A 66-residue minibinder against a DUF4426 domain protein

An isoleucine in a helix of the target is where phenylalanines from the starting binder's first and third helices converge. The target is a DUF4426 domain-containing protein from Pseudomonadota, or possibly one domain of it. All structures and binding outcomes here are computational predictions, not measurements.

Target sequence: MCVKTIWYSTLTGLVLWLISLGVIANELKTDDGYIIHYNVFSSEILPAEVAHSYKIVRSKNQAVLNVVVRKNKDDKSAQTEAVVAKVTAQAVNLAEQLKTLDLRKIEEGEADSKAIYYIATFKVTNEETFNFTVKVDPENKGKEHEIKFSQQFFD

Starting binder: PSKEEKEAFMKDLRKNFGEEVAEEFLEFVREKLKEKGIEDEDEVMDYFMKNFLKALALFQAYKAQQ

Modelled complex:
Amino acid sequence: MCVKTIWYSTLTGLVLWLISLGVIANELKTDDGYIIHYNVFSSEILPAEVAHSYKIVRSKNQAVLNVVVRKNKDDKSAQTEAVVAKVTAQAVNLAEQLKTLDLRKIEEGEADSKAIYYIATFKVTNEETFNFTVKVDPENKGKEHEIKFSQQFFD
Amino acid sequence: PSKEEKEAFMKDLRKNFGEEVAEEFLEFVREKLKEKGIEDEDEVMDYFMKNFLKALALFQAYKAQQ
């Protein structure tokens, strides 16, 4: 089952909807030098070894929220580095049922191959729509950024 | 992983990310491993599957730089 991500522009009084087939790029570039990547996908995409190592049940009824926080290395470079963050998330379905998602941090690799990501699993049912709120405080500096998006899940 | 498992993984990758992004993602992993002297396709797929979440995080960073 494909997971389709729906996201909204919240910044302008004009909504320009560009349909970008084959591109799944959910990110927020913050005004204080961070880039926050987020996505949701079916747990079934996870290879069996990976799912097992993270104690994730591979199921059409279980999805993964993944959040990655990176910092711009300097003002003149597009290069980034992995950073830690405080990450919290909630999902609310159309029946106003609230799920608090418990994200756990994973750190892997070194130097230019270092990755830090935050994952949570949650139960989904066919055709269920969730409104997500993800809050990120990069490097625990006390400046929290908020991301809101919707996702409908299909078998 | 078996050949069948590798094919299933790529099918799921295309399903969740779309065909174009999935191919870009695989090529990104291939190029990074080439920098480390690894070009064997079975080794590439073994790495990709074992390190999927790490690879995804790095791929997202790469795409943001484009």

The binder's first helix lies against that residue, target Ile45, while its third runs from target Leu46 and Pro47 across neighboring strands. Mutations are always in the binder, and each design is compared with the parent, meaning the best design so far.

1. Asp12→Leu/Glu20→Asp ranks higher than the start and becomes the parent. In the first helix, Leu12 keeps the aspartate's contact with target Ile45 and also reaches target Glu44. Removing a charge beside a hydrophobic side chain and a carboxylate probably helps. Position 20, in the second helix, has no stable contact in either form.

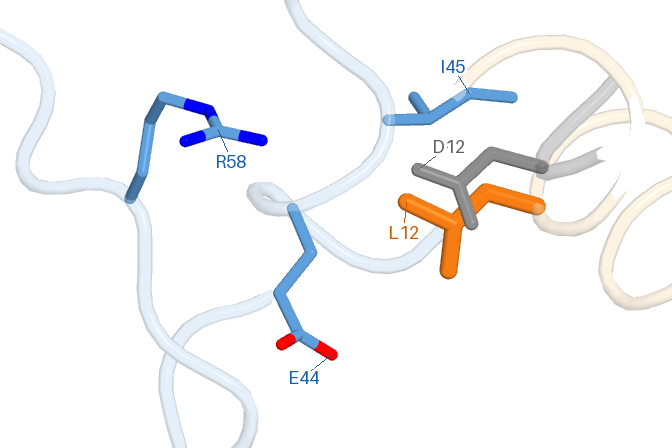
Asp12→Leu by target Glu44, Ile45 and Arg58, with the old side chain gray, the new one orange and the target blue. Only one of the repeated predictions is pictured each time, with dashes for its possible hydrogen bonds; the description keeps to bonds found in a majority of the models.

2. With Leu12→Phe/Leu53→Ala, predicted binding is sharply reduced. Leu53, in the third helix, sits among target Phe41, Leu46, Tyr54, Tyr117 and Ile119. Alanine holds only the tyrosines from that set while picking up target Ser53, so it probably underfills the pocket. Phe12 also leaves target Glu44 and Ile45 for other neighbors.

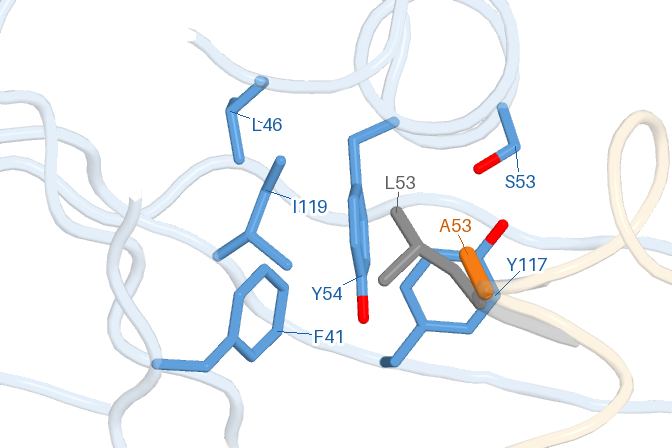
Leu53→Ala among target Phe41, Leu46, Ser53, Tyr54, Tyr117 and Ile119.

3. Lys63→Ala/Ala64→Ser scores above the parent and replaces it. Near the end of the third helix, Ser64 donates a hydrogen bond to target Glu27, which alanine only grazed. Ala63 brushes target Ile24, where lysine had no lasting contact. Either change could account for the gain.

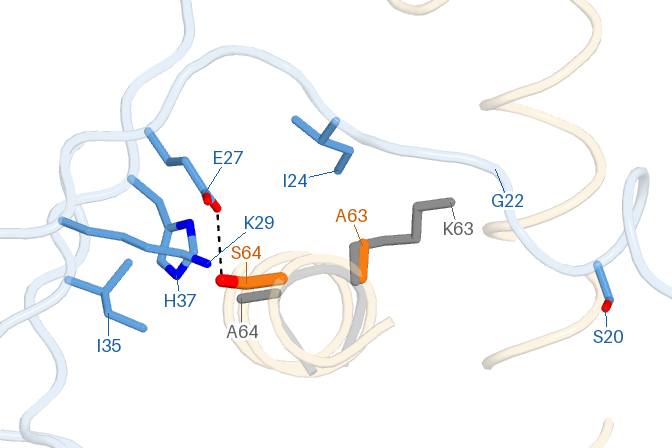
Lys63→Ala/Ala64→Ser near target Ile24, Glu27 and His37.

4. The predicted effect of Leu58→Glu/Ser64→Ala is negative. Leu58, in the third helix, rests against target Ser113 and Ala115, whereas glutamate hardly reaches the serine. Ala64 gives up the bond to target Glu27, so a nonpolar contact and a polar one disappear together.

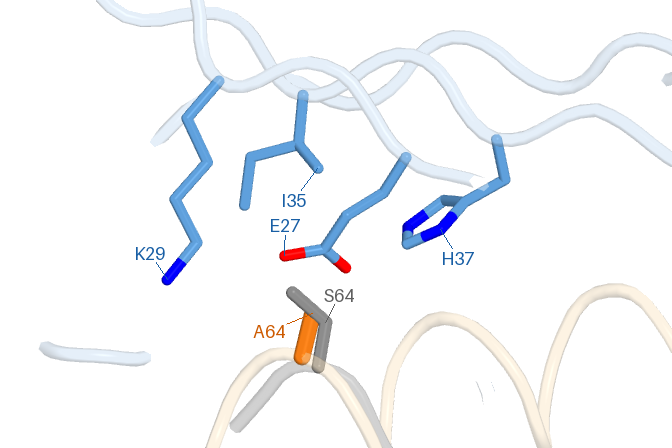
Ser64→Ala beside target Glu27, Lys29, Ile35 and His37.

5. Glu24→Asp/Gln60→Phe leaves predicted binding essentially unchanged, and the parent stays. Phe60, in the third helix, keeps glutamine's contact with target His37 and adds target Ile24. Binder Asp24, in the second, loses a faint touch on target Val23. The added ring brings no evident net benefit.

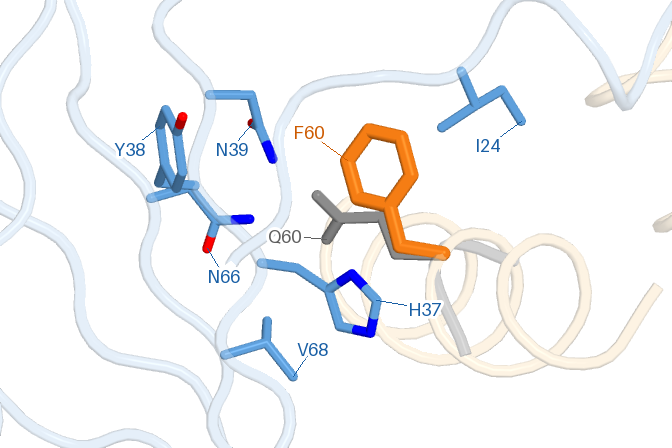
Gln60→Phe near target Ile24, His37, Asn39 and Val68.

6. Ala61→Gly/Ala63→Ile ranks lower. Ala61, in the third helix, leans on target Arg70, which glycine merely skims, and glycine also tends to weaken helices. Ile63 gets no firmer hold on target Ile24 than alanine did, and the bond from binder Ser64 to target Glu27 is lost.

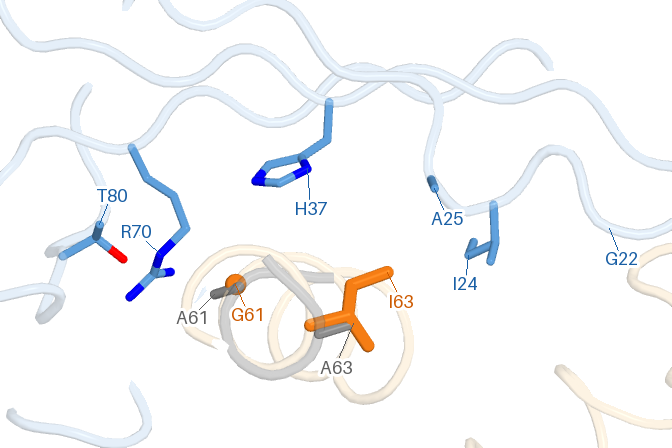
Ala61→Gly/Ala63→Ile near target Ile24, His37, Arg70 and Thr80.

7. Phe52→Trp/Leu53→Ile/Leu58→Val/Ala61→Val scores below the parent. Trp52, in the third helix, keeps target Phe41, Ile45 and Leu46, and Ile53 also keeps its partners. Val58 falls out of contact, Val61 trades target Arg70 for His37, and the binder shifts. Three new beta-branched residues may suit the helix poorly.

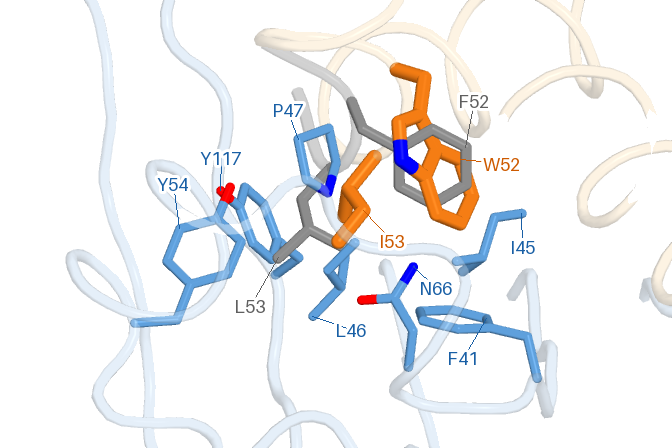
Phe52→Trp/Leu53→Ile among target Phe41, Ile45, Leu46, Tyr54 and Tyr117.

8. Predicted binding is reduced by Leu53→Phe/Lys54→Glu. Phenylalanine reaches further into the pocket, adding target Ile56, Val64 and Ile119. Next to it in the helix, Glu54 puts a negative charge by target Glu108, where lysine offered a complementary one. Repulsion is plausible, though the larger ring could also cost something.

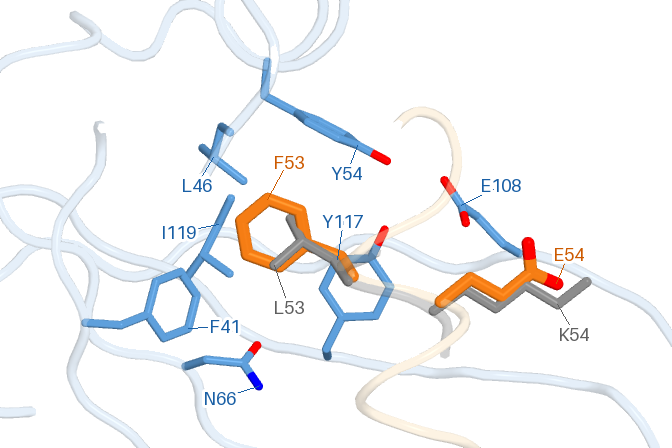
Leu53→Phe/Lys54→Glu near target Phe41, Tyr54, Glu108, Tyr117 and Ile119.

9. Leu12→Thr/Lys15→Glu/Lys54→Leu/Ala63→Lys ranks lower. Thr12 loses target Glu44, and Glu15, also in the first helix, loses lysine's hydrogen bond to the backbone of target Asp155. Leu54 still meets target Glu108 but cannot complement its charge. These losses may outweigh Lys63 settling against target Ile24.

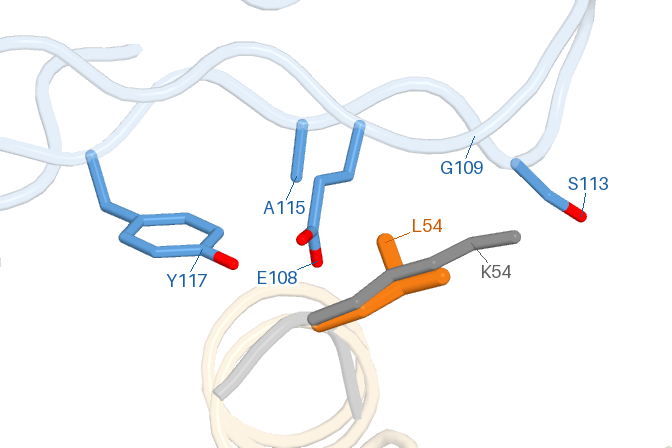
Lys54→Leu by target Glu108, Gly109 and Ser113.

10. For Leu12→Tyr/Lys54→Asn, the predicted effect is strongly negative. Tyr12 retains leucine's partners and even hydrogen-bonds to target Glu44. The short, neutral Asn54 only grazes target Glu108 and its neighbors. That makes position 54 the more visible loss, although the ring at 12 may contribute.

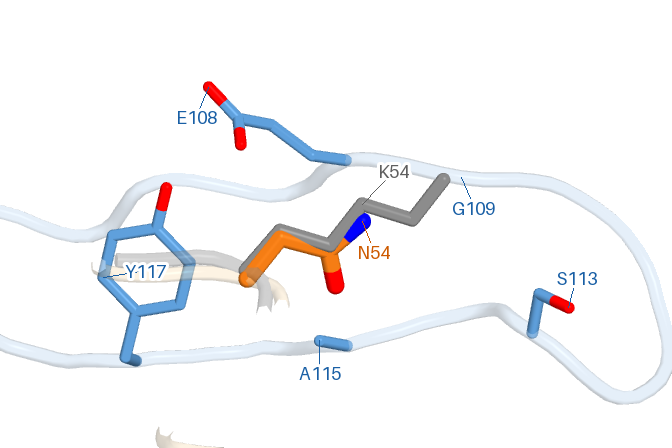
Lys54→Asn near target Glu108, Ser113, Ala115 and Tyr117.

11. Phe52→Tyr/Ala61→Met scores below the parent. Tyr52 has the same partners as phenylalanine but brings a hydroxyl into nonpolar surroundings. Met61 moves from target Arg70 to His37, as valine did. Binder Leu53, Lys54 and Ala57 lose target Leu46, Glu108 and Val68 respectively, suggesting a less well seated helix.

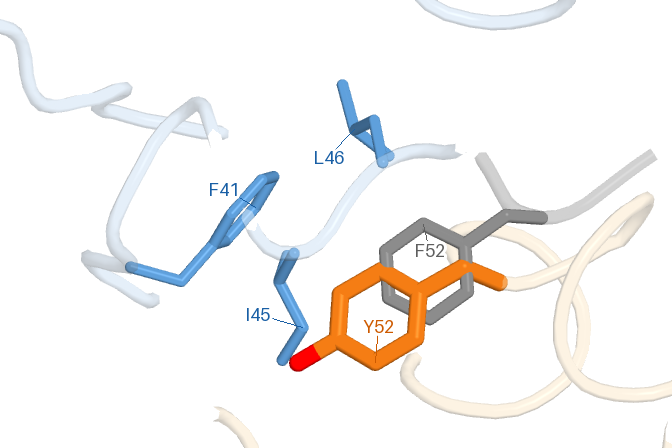
Phe52→Tyr against target Phe41, Ile45 and Leu46.

12. Lys54→His/Ala57→Ile ranks much lower. His54 stays by target Glu108 and bonds to the backbone of target Ser113, but is likely to be mostly uncharged. One turn along, Ile57 adds target Ala115 and Tyr117 to alanine's Val68 contact. These gains do not explain the drop; lost charge or crowding might.

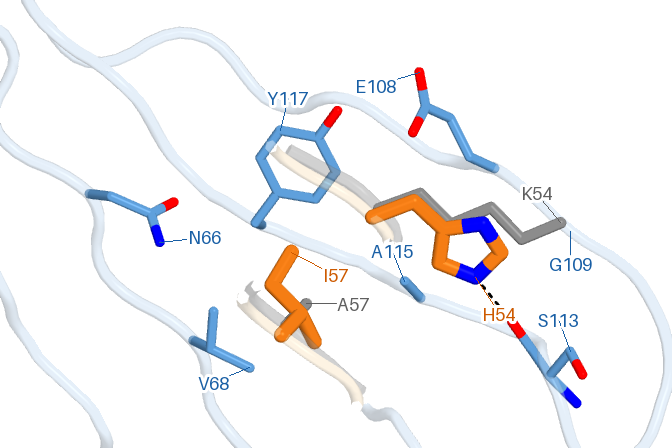
Lys54→His/Ala57→Ile near target Val68, Glu108, Ser113, Ala115 and Tyr117.

13. Leu56→Met/Gln60→Pro greatly reduces predicted binding. Midway along the third helix, Met56 leaves target Phe41 for Asn39. Pro60 makes a backbone hydrogen bond to target His37, but proline has no amide hydrogen and probably distorts the helix. The binder shifts, losing contacts with target Glu27, Glu108 and Ser113.

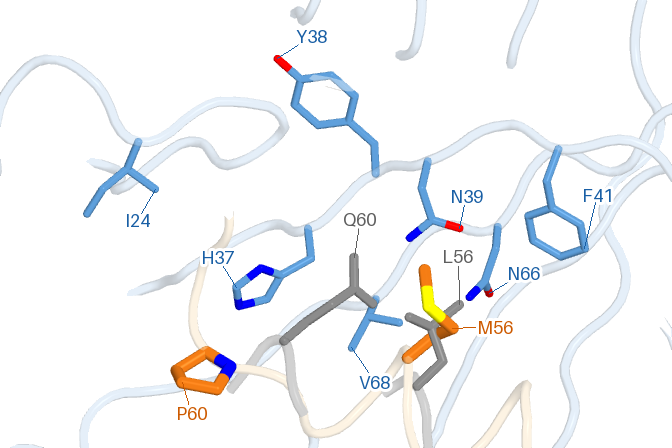
Leu56→Met/Gln60→Pro by target His37, Asn39 and Phe41.

14. Leu53→Trp/Ala61→Thr scores far below the parent. Tryptophan extends to target Val50, Val64, Asn66 and Ile119, and Thr61 hydrogen-bonds to target Arg70. Meanwhile binder Lys54 loses target Glu108 and binder Leu58 loses target Ser113. The bulkier residues may be prying that stretch of helix away.

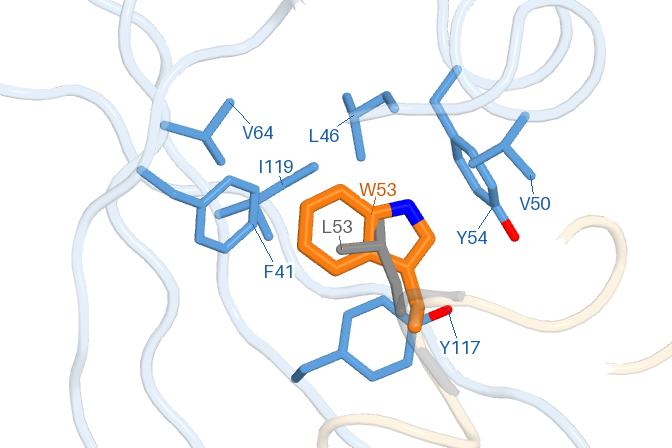
Leu53→Trp among target Phe41, Leu46, Val50, Tyr54, Val64 and Tyr117.

15. The predicted effect of Leu13→Arg/Phe52→Tyr/Leu58→Tyr/Gln65→Glu is strongly negative. Arg13, in the first helix, bonds to the backbone of target Ile45 but places a charge by its hydrophobic side chain. Tyr52 loses target Phe41 and Ile45. Tyr58 gains a bond to the backbone of target Ser113, while Glu65, near the binder's end, loses one to that of target Ala78. Disruption around the isoleucine is a likely contributor.

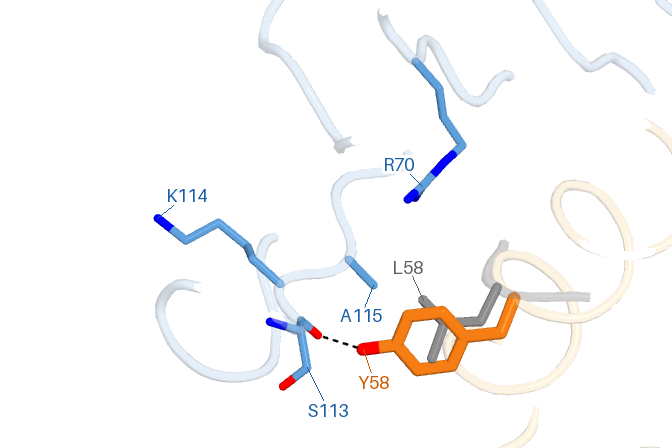
Leu58→Tyr by target Arg70, Ser113, Lys114 and Ala115.

16. Met49→Ile/Leu56→His ranks lower. Ile49, early in the third helix, retains target Pro47. His56 keeps target Phe41, adds Asn39 and hydrogen-bonds to Asn66, while binder Ala57 trades target Val68 for Tyr117. The new bond may not repay the cost of burying a polar ring.

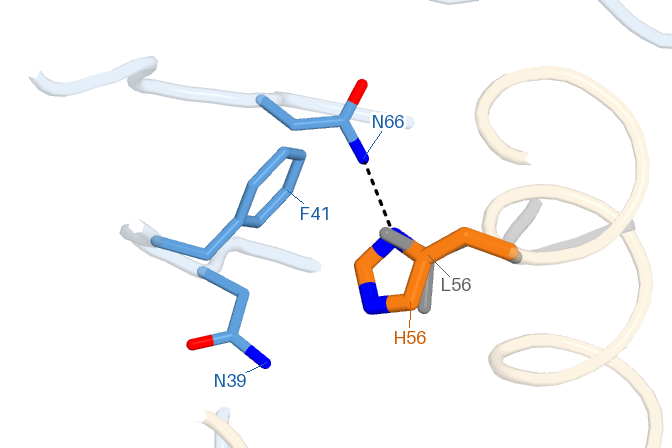
Leu56→His among target Asn39, Phe41 and Asn66.

17. With Leu56→Met/Gln60→Met/Ala63→Arg/Ser64→Ala, predicted binding is improved, making this the parent. Met56 keeps target Phe41 and adds Ile24. Met60 spreads from target His37 to Ile24, Ala25, Asn39 and Val68, and Arg63 and binder Phe17 also meet target Ile24. Enclosing this loop residue plausibly outweighs losing the bond to target Glu27, though no mutation is isolated. Met56 and Ala64 both appeared in lower-ranking designs, so context matters.

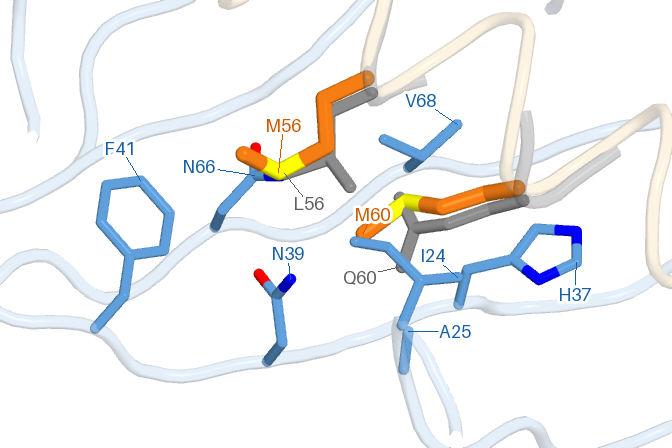
Leu56→Met/Gln60→Met around target Ile24, Ala25, His37, Asn39 and Phe41.

18. Met56→Ile/Arg63→Ser scores below the new parent. Ile56 holds target Phe41 but not Ile24, and Ser63 has no persistent contact. Binder Val21 also loses target Gly22 and Val23. Shorter side chains apparently leave this loop less covered.

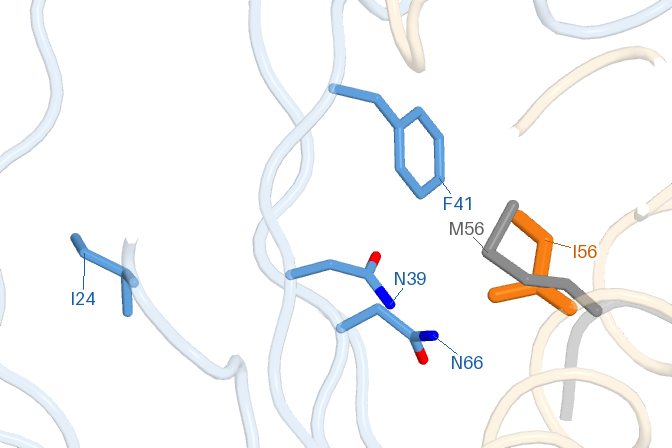
Met56→Ile near target Ile24, Asn39, Phe41 and Asn66.

19. Phe25→Glu/Arg63→Asn ranks much lower. Phe25, in the second helix, lies against target Ile24, and glutamate abandons it. Asn63 maintains its contact there, but binder Val21 loses target Gly22 and binder Met60 loses target Ala25. Swapping the ring for a charge probably harms both the interface and the binder's own packing.

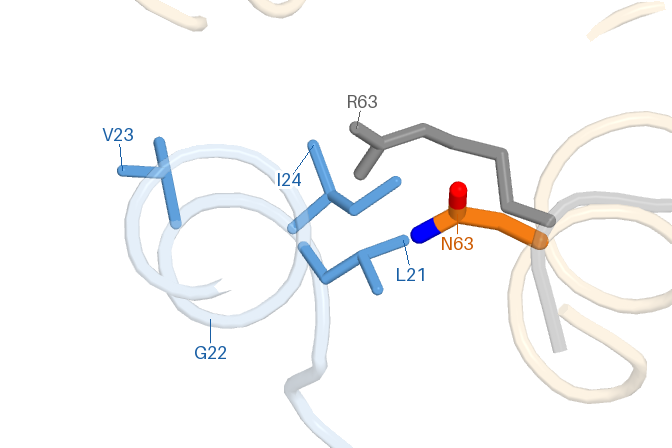
Arg63→Asn by target Leu21, Gly22, Val23 and Ile24.

Design 17 is the best overall, ranking far above the start with a confidently predicted interface. It carries Asp12→Leu/Glu20→Asp/Leu56→Met/Gln60→Met/Lys63→Arg, with position 64 back at alanine.

Final binder: PSKEEKEAFMKLLRKNFGEDVAEEFLEFVREKLKEKGIEDEDEVMDYFMKNFLKAMALFMAYRAQQ

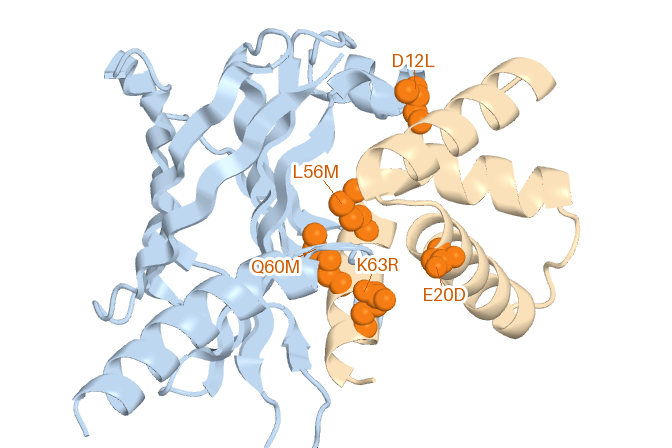
The final complex, with the target pale blue, the binder pale orange and side chains that differ from the start as orange spheres.

The predictions favor hydrophobic cover over two parts of this target. Around target Ile45, Leu46 and Pro47, they favor binder Leu12, Leu13, Phe17, Met49 and Phe52, with Leu53 in the adjoining pocket by target Tyr54 and Tyr117. Around target Ile24, they favor flexible methionines at binder positions 56 and 60, the ring of Phe25 and the long side chain of Arg63.

Across the rest of the site, the preferred binder has Lys54 by target Glu108, small alanines at 57 and 61 facing target Val68 and Arg70, and Leu58 against target Ser113 and Ala115. Its Lys15 and Asn16 hydrogen-bond to the target's backbone.

Because mutations came in groups, these preferences are inferences. The predictions argue against resizing binder Leu53, removing the positive charge at 54, placing proline or glycine in the third helix, and trading nonpolar contacts for polar ones. Added hydrogen bonds or bulk often came with a lower rank, so the favored additions are those that preserve the surrounding fit.